Mutations in a minibinder against a Campylobacter DUF2513 domain-containing protein

The starting design was a 93-residue minibinder that laid its second and third helices, and the loop between them, against the strands and loops of a DUF2513 domain-containing protein from Campylobacter.

Target: MKGFRMDNLKHFDICIGLILAHLAKNFPTKIILRVDEILALKDKSFESVDAEFVCECIEFLYDEGFIVYYEKHEANGGLYSFARLSLKGLVALKAEPKTLKEGESIGDKLKESLTSMSFDALGDIASGLLVNWVTKGLM

Starting design: SAKEAAEARMEEVKAEVLGLIPDPRQRNGVRKSLEFLLKNAAKAKSGDFPPDLMGDARRLMPKLLDYFRDVLEKNGVDPAIVDRIMDILRRNV

Co-folded model of the target and the binder:
Amino acid sequence: MKGFRMDNLKHFDICIGLILAHLAKNFPTKIILRVDEILALKDKSFESVDAEFVCECIEFLYDEGFIVYYEKHEANGGLYSFARLSLKGLVALKAEPKTLKEGESIGDKLKESLTSMSFDALGDIASGLLVNWVTKGLM
Amino acid sequence: SAKEAAEARMEEVKAEVLGLIPDPRQRNGVRKSLEFLLKNAAKAKSGDFPPDLMGDARRLMPKLLDYFRDVLEKNGVDPAIVDRIMDILRRNV
Repeated sequence: MKGFRMDNLKHFDICIGLILAHLAKNFPTKIILRVDEILALKDKSFESVDAEFVCECIEFLYDEGFIVYYEKHEANGGLYSFARLSLKGLVALKAEPKTLKEGESIGDKLKESLTSMSFDALGDIASGLLVNWVTKGLM
Repeated sequence: SAKEAAEARMEEVKAEVLGLIPDPRQRNGVRKSLEFLLKNAAKAKSGDFPPDLMGDARRLMPKLLDYFRDVLEKNGVDPAIVDRIMDILRRNV
């Protein structure tokens, strides 16, 4: 098994997975997306990830149209009010790639991986989501 | 105006809440989170959210209160003071 991507790309994949899993768990309810809550879930193997990095990940998903929010606030490393998956994000999470169990969506797997605290799985699923979305042309 | 009145009331609430916290490090640790909560409460009371978010604002306020309780506890604020603060906030937001 290849053990390595650049640390920032691995941290990005895991953070995206955490963000998407949290939003999927709460969908369709708009929430306060808390950077401190995401940081509290991170694996010790990437302890160097800070609030600014998580904010960049959230804003990347926003910029690419996978999530929506109303306003960012600076408290406790960052709060994003009225956060939810966009339609694009929801459709991406509903995808059922052939690598998953029949009838199982990416969103289902993300929520399971968050519940089990499997951060490598979260990162792999998030990476696959982005690649799958681009290659399927559903953007 | 209704916006100015709501903001003035929330500044009074801010001063009351911070006044219950004797440790200045704890006050500093919760200040921004308290300001965030009260800014949103003022907006909700004065209707200063976009129309499509006003319904969501009412549902979100209990979550903002839960968030702030967590902030107080993580900063080590005495549980009895936390309860008093939350009672004040529930009456005013």

The binder's F49, P50, L53, A57, L60 and L64 covered a patch formed by the target's I31, I32, Y70 and F82, while its F36 and Y67 met the target's L79. Salt bridges reached the target's K30, R34 and E71. All structures and outcomes here were predicted by a model, and none was measured. Each round mutated the baseline, meaning the best binder so far.

Round 1 paired A57->L with V71->A. The alanine had rested against the target's F82, and the valine had grazed its N76. The variant came out behind in the prediction and could not be placed reliably. Leucine may have crowded F82, though either mutation could have been responsible.

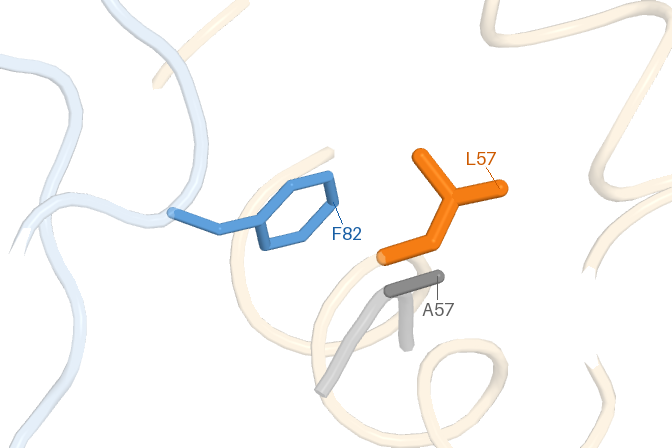
A57->L beside the target's F82, with the old side chain gray, the new one orange and target residues blue. The close-ups each come from a single predicted structure, whose polar contacts are dashed; only those that persist from model to model count as bonds in the text.

Round 2 tried L60->Y, at a leucine lying against the target's I31, I32 and F82. This was expected to be a stronger binder and became the baseline. Tyrosine kept those contacts, reached the target's S81 and hydrogen bonded to the backbone of its F82. The ring probably preserved the hydrophobic cover while the hydroxyl added a polar anchor.

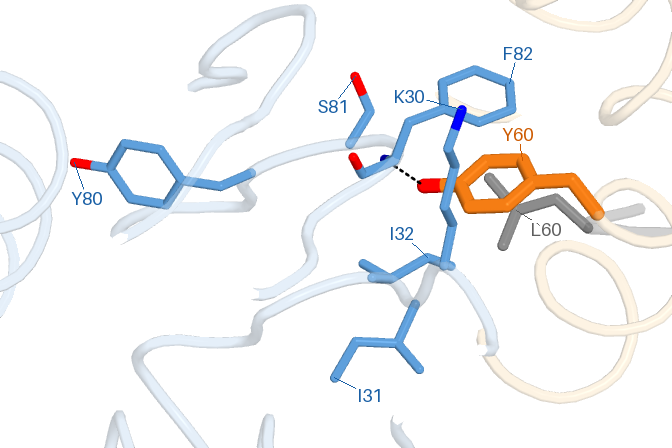
L60->Y among the target's K30, I31, I32, S81 and F82.

In round 3, P50->W replaced a loop proline that touched the target's Y70. The prediction put it far behind, with no dependable binding arrangement. Proline's compact, rigid ring may have shaped the loop in a way that bulky tryptophan could not.

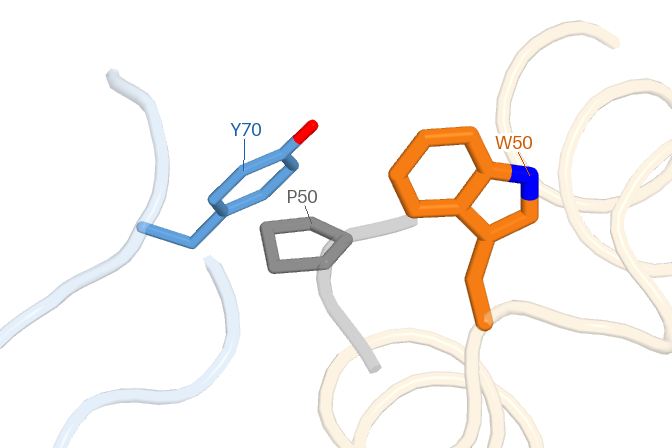
P50->W by the target's Y70, overlaid on the earlier design's pose.

Round 4 combined F49->I and Y60->N. The phenylalanine had bridged the target's Y70 and F82, and the tyrosine had covered its I31, I32, S81 and F82. A much weaker binder was expected, and its position was uncertain. Losing both rings together may have left the patch too bare.

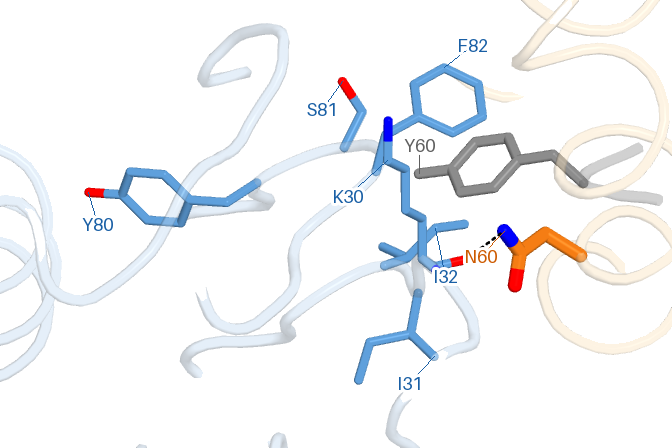
Y60->N near the target's K30, I31, I32, S81 and F82.

Round 5 introduced S33->D and K63->D. The serine had hydrogen bonded to the target's N76, and the lysine had brushed its T29, K30 and I32. The pair came out ahead in the prediction and was carried forward. D33 bonded to both H73 and N76 of the target, and D63 settled against its I32. The added hydrogen bond could have helped, as could removing a positive charge near the target's K30.

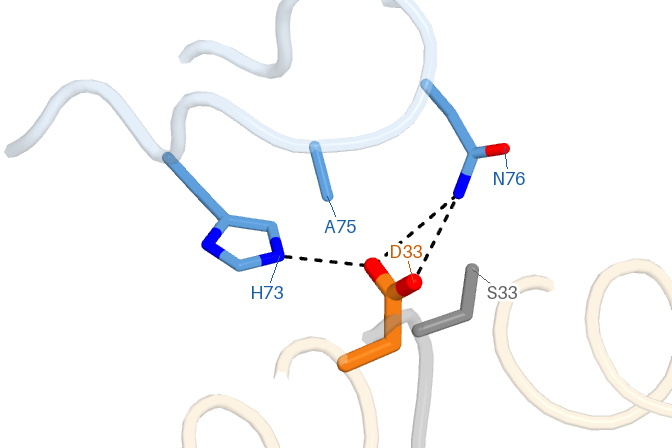
S33->D with the target's H73, A75 and N76.

L53->F and L64->Q made up round 6. The first leucine had touched the target's K30, Y70 and F82, and the second its I32. This variant fell far behind in the prediction, without a trustworthy placement. The ring may have been too big for its space, or glutamine too polar for the target's I32.

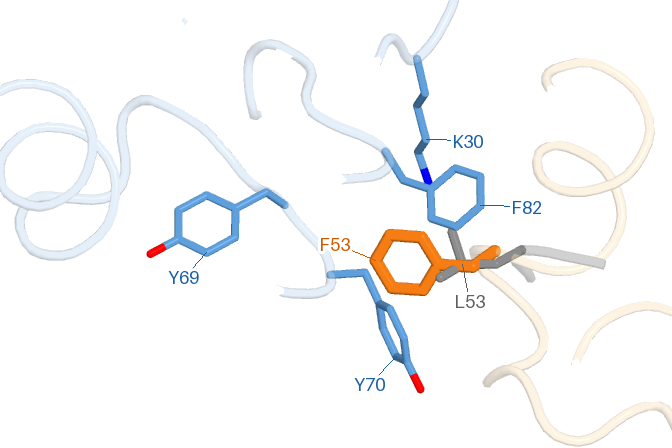
L53->F among the target's K30, Y69, Y70 and F82.

Round 7 made K32->L and V71->H, at residues only lightly touching the target's H73 and N76, respectively. The result was expected to bind much more weakly. L32 made a backbone hydrogen bond with the target's H73, and H71 bonded to its N76, but the binder's D33 lost its bond to H73. The new bonds may have come at the expense of a better one.

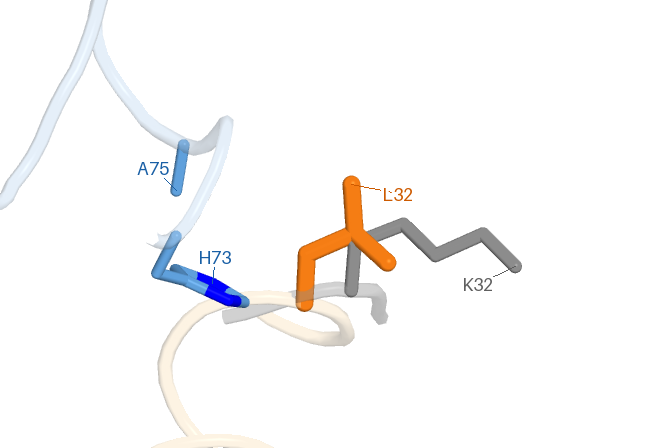
K32->L near the target's H73 and A75.

Round 8 tested D33->T and D70->T. The first aspartate had bonded to the target's H73 and N76, and the second had formed a salt bridge with its R34. The prediction placed the variant well behind. T33 kept only the N76 bond, and T70 made no lasting contact. Short, neutral threonine probably could not replace a carboxylate at one or both sites.

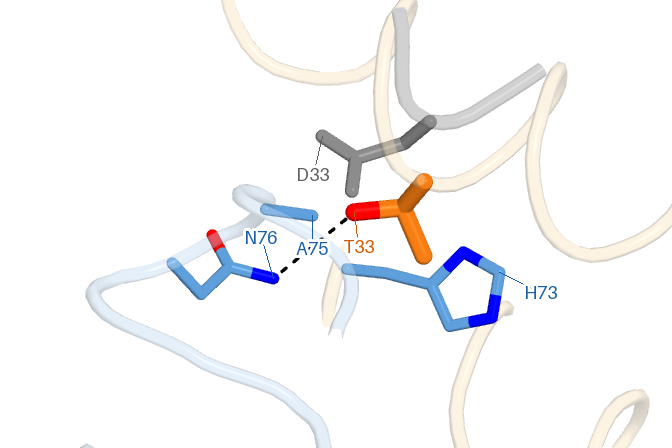
D33->T beside the target's H73, A75 and N76.

In round 9, Y60->N came with V71->L. The tyrosine had been lying against the target's I32, S81 and F82, and the valine just reached its N76. The model expected a far weaker binder and could not settle where it sat. Lost aromatic cover or crowding near the target's N76 might have been the cause.

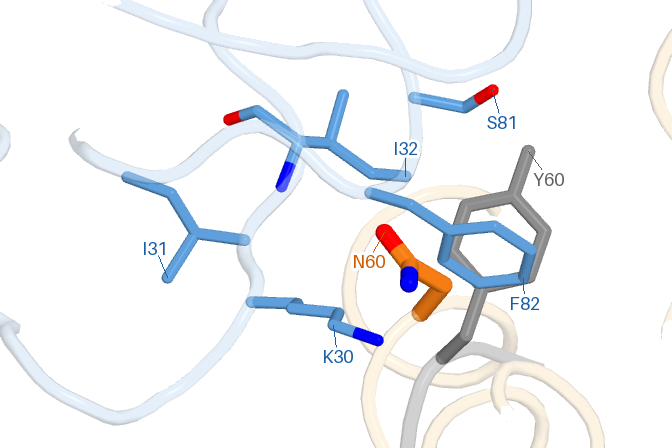
Y60->N alongside the target's K30, I31, I32, S81 and F82.

Round 10 brought K32->Y and R59->N. The lysine had skimmed the target's H73, and the arginine its T29. The variant came out about level in the prediction, and the baseline stayed. Y32 leaned on the target's H73 and A75, N59 had no stable partner, and the binder's F36 lost touch with the target's E71 and L79. Gains and losses may have cancelled.

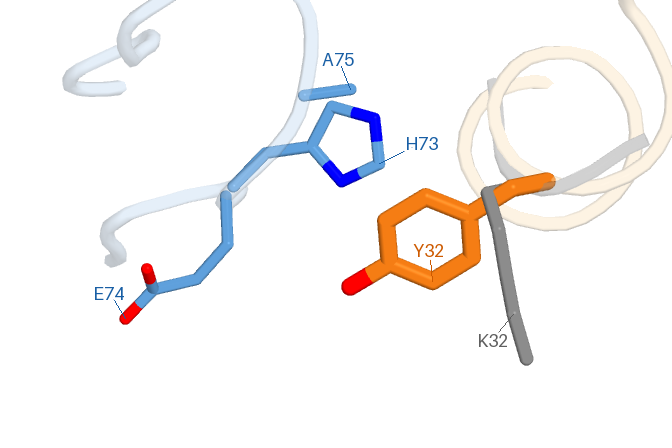
K32->Y near the target's H73, E74 and A75.

Round 11 joined A57->P to K74->M. The alanine had been in slight contact with the target's F82, and the lysine had hydrogen bonded to its N76. A far weaker binder was predicted, with no reliable position on the target. Proline probably disturbed the third helix, and methionine could not supply lysine's hydrogen bond.

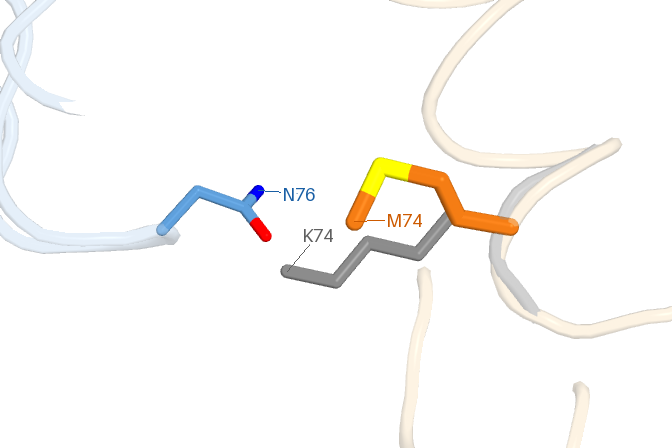
K74->M by the target's N76, overlaid on the earlier design's pose.

Round 12 coupled Y60->N with Y67->W. Y60 had covered the target's I32, S81 and F82, while Y67 had lain against its R34 and L79 and bonded to its N76. This design was expected to be a stronger binder and became the baseline. N60 hydrogen bonded to the backbone of the target's K30 and touched its I31 and I32. W67 gave up the N76 bond but spanned the target's R34, H73 and L79. Asparagine was therefore workable at 60, so the setbacks in rounds 4 and 9 may have come from its partner mutations, or tryptophan's broader ring may have compensated here.

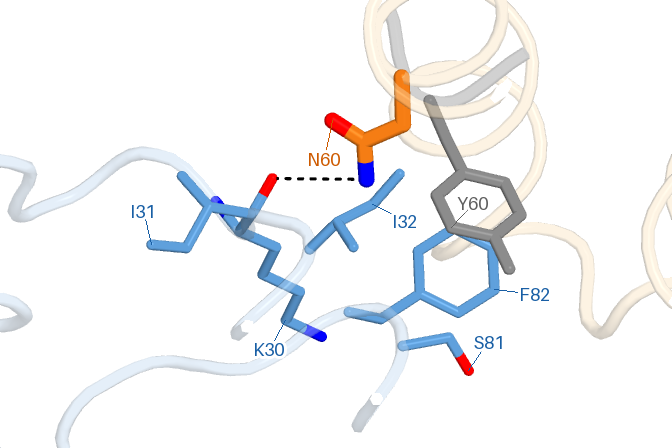
Y60->N with the target's K30, I31, I32, S81 and F82.

Round 13 changed only R59->Y, at an arginine grazing the target's T29 and K30. It came out far behind in the prediction. Tyrosine found no lasting contact, although the binder's D56 regained a salt bridge to the target's K30 that had lapsed in round 12. The contacts did not explain so large a drop.

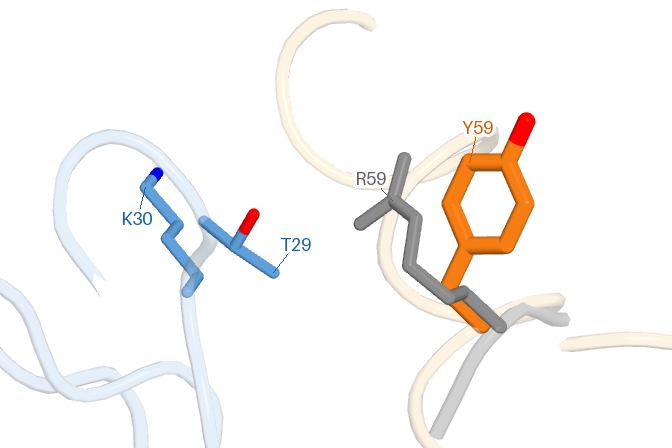
R59->Y near the target's T29 and K30.

Round 14 applied G29->A and N60->G. The glycine had just reached the target's N76, and the asparagine had bonded to its K30 backbone and touched its I31 and I32. Much weaker binding was expected. A29 made a backbone hydrogen bond with the target's N76, but G60 hardly met its I32. Removing the side chain at 60 probably left a gap and may have loosened the helix.

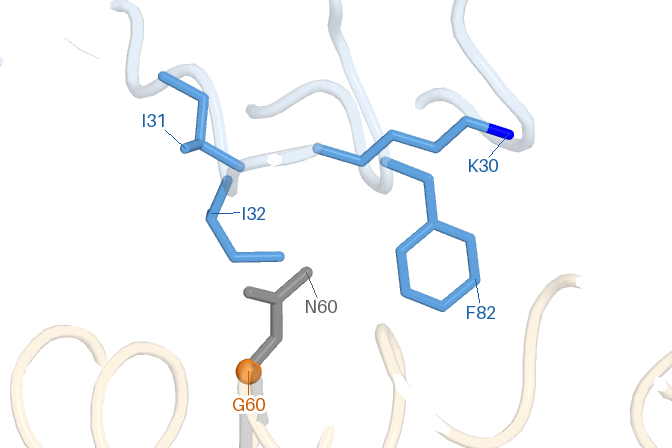
N60->G beside the target's K30, I31, I32 and F82.

Round 15 tried K43->V and F49->Y. The lysine had hydrogen bonded to the target's Y70, and the phenylalanine had sat against its Y70 and F82. The variant trailed far behind in the prediction, and its placement was doubtful. Valine could not make lysine's bond, and the added hydroxyl may have fitted poorly among the rings.

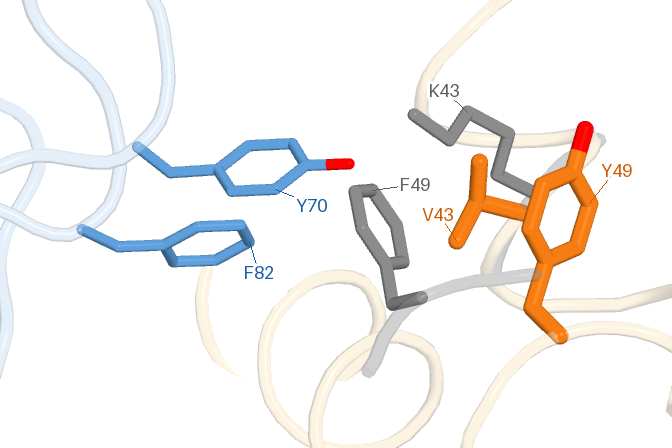
F49->Y and K43->V near the target's Y70 and F82, overlaid on the earlier design's pose.

Round 16 made L34->A and K45->Q, at second-helix residues with no sustained target contact. The prediction put this pair ahead, and both were kept. Neither new residue engaged the target, so any benefit was presumably indirect, perhaps through the binder's own fold or charge.

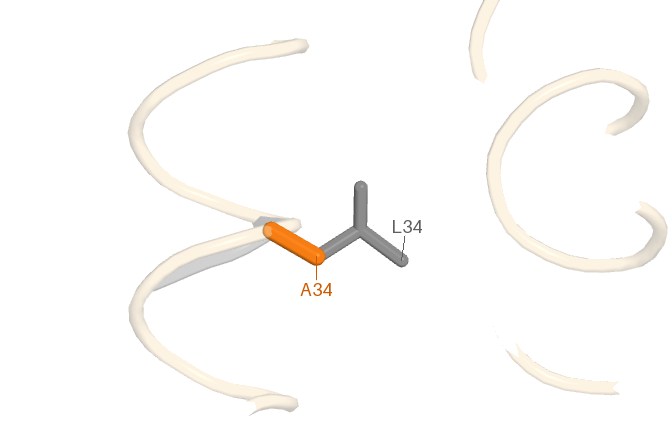
L34->A, with no target residue close enough to draw.

Round 17 combined D70->G and K74->H. The aspartate had paired with the target's R34, and the lysine had brushed its N76. A weaker binder was expected. G70 lost the salt bridge, while H74 stayed in light contact. New bridges from the binder's D66 and D52 to the target's R34 and K30, respectively, may have softened the loss.

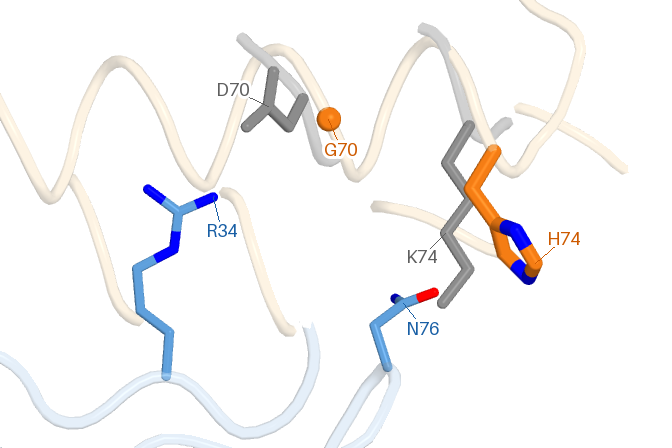
K74->H and D70->G near the target's R34 and N76.

Round 18 tested L64->E and D70->Y, where leucine had rested on the target's I32 and aspartate had bridged to its R34. The variant came out far behind in the prediction, and the binder shifted. E64 still met the target's I32, but Y70 only grazed its A40. The binder's D33 lost its bond to the target's H73 and approached its like-charged D36. A charge against a hydrophobic residue and the missing salt bridge probably both hurt.

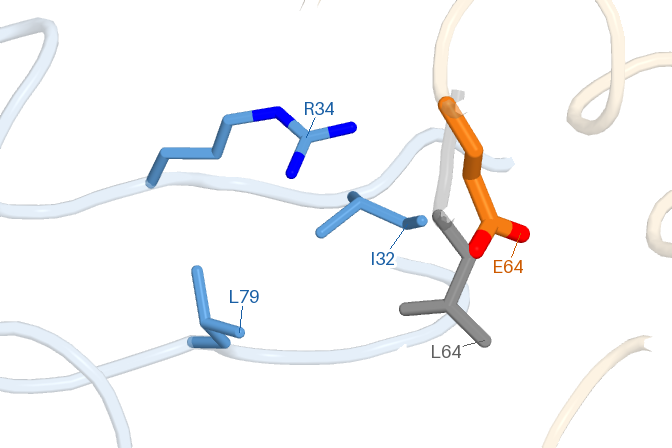
L64->E among the target's I32, R34 and L79.

The best design was the one from round 16, carrying S33->D, L34->A, K45->Q, L60->N, K63->D and Y67->W. It was expected to be a far stronger binder than the start, and its interface was modelled with confidence.

Final design: SAKEAAEARMEEVKAEVLGLIPDPRQRNGVRKDAEFLLKNAAKAQSGDFPPDLMGDARRNMPDLLDWFRDVLEKNGVDPAIVDRIMDILRRNV

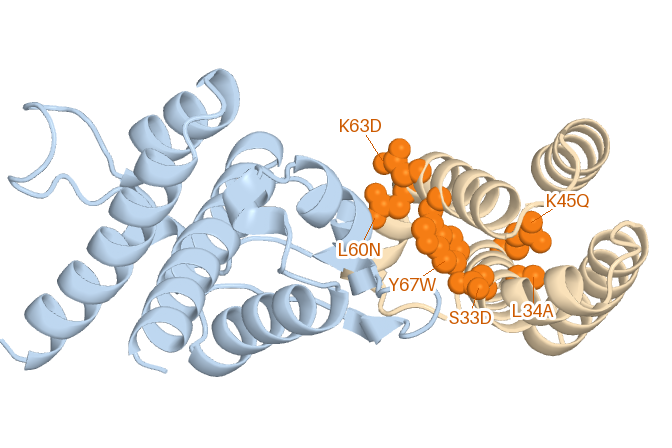
The final complex, with the target pale blue, the binder pale orange and side chains that differ from the start as orange spheres.

The predictions favored closely fitted nonpolar cover for the target's I32, Y70 and F82, supplied by the binder's F49, P50, L53, A57 and L64. At binder position 60 they favored a side chain that both touched the target's I32 and hydrogen bonded to nearby backbone, as tyrosine did and asparagine did alongside W67. The aromatic F36 and W67 covered the target's H73 and L79. Around this core, the favored binder offered D33 to the target's H73 and N76, D70 to its R34, K39 to its E71 and K43 to its Y70.

The predictions argued against tryptophan at binder position 50 and tyrosine at 59, each tested alone. With less certainty, because the mutations came in pairs, they also argued against replacing F49, L53, A57 or V71, making position 64 polar, putting glycine at 60, and giving up the carboxylates at 33 and 70.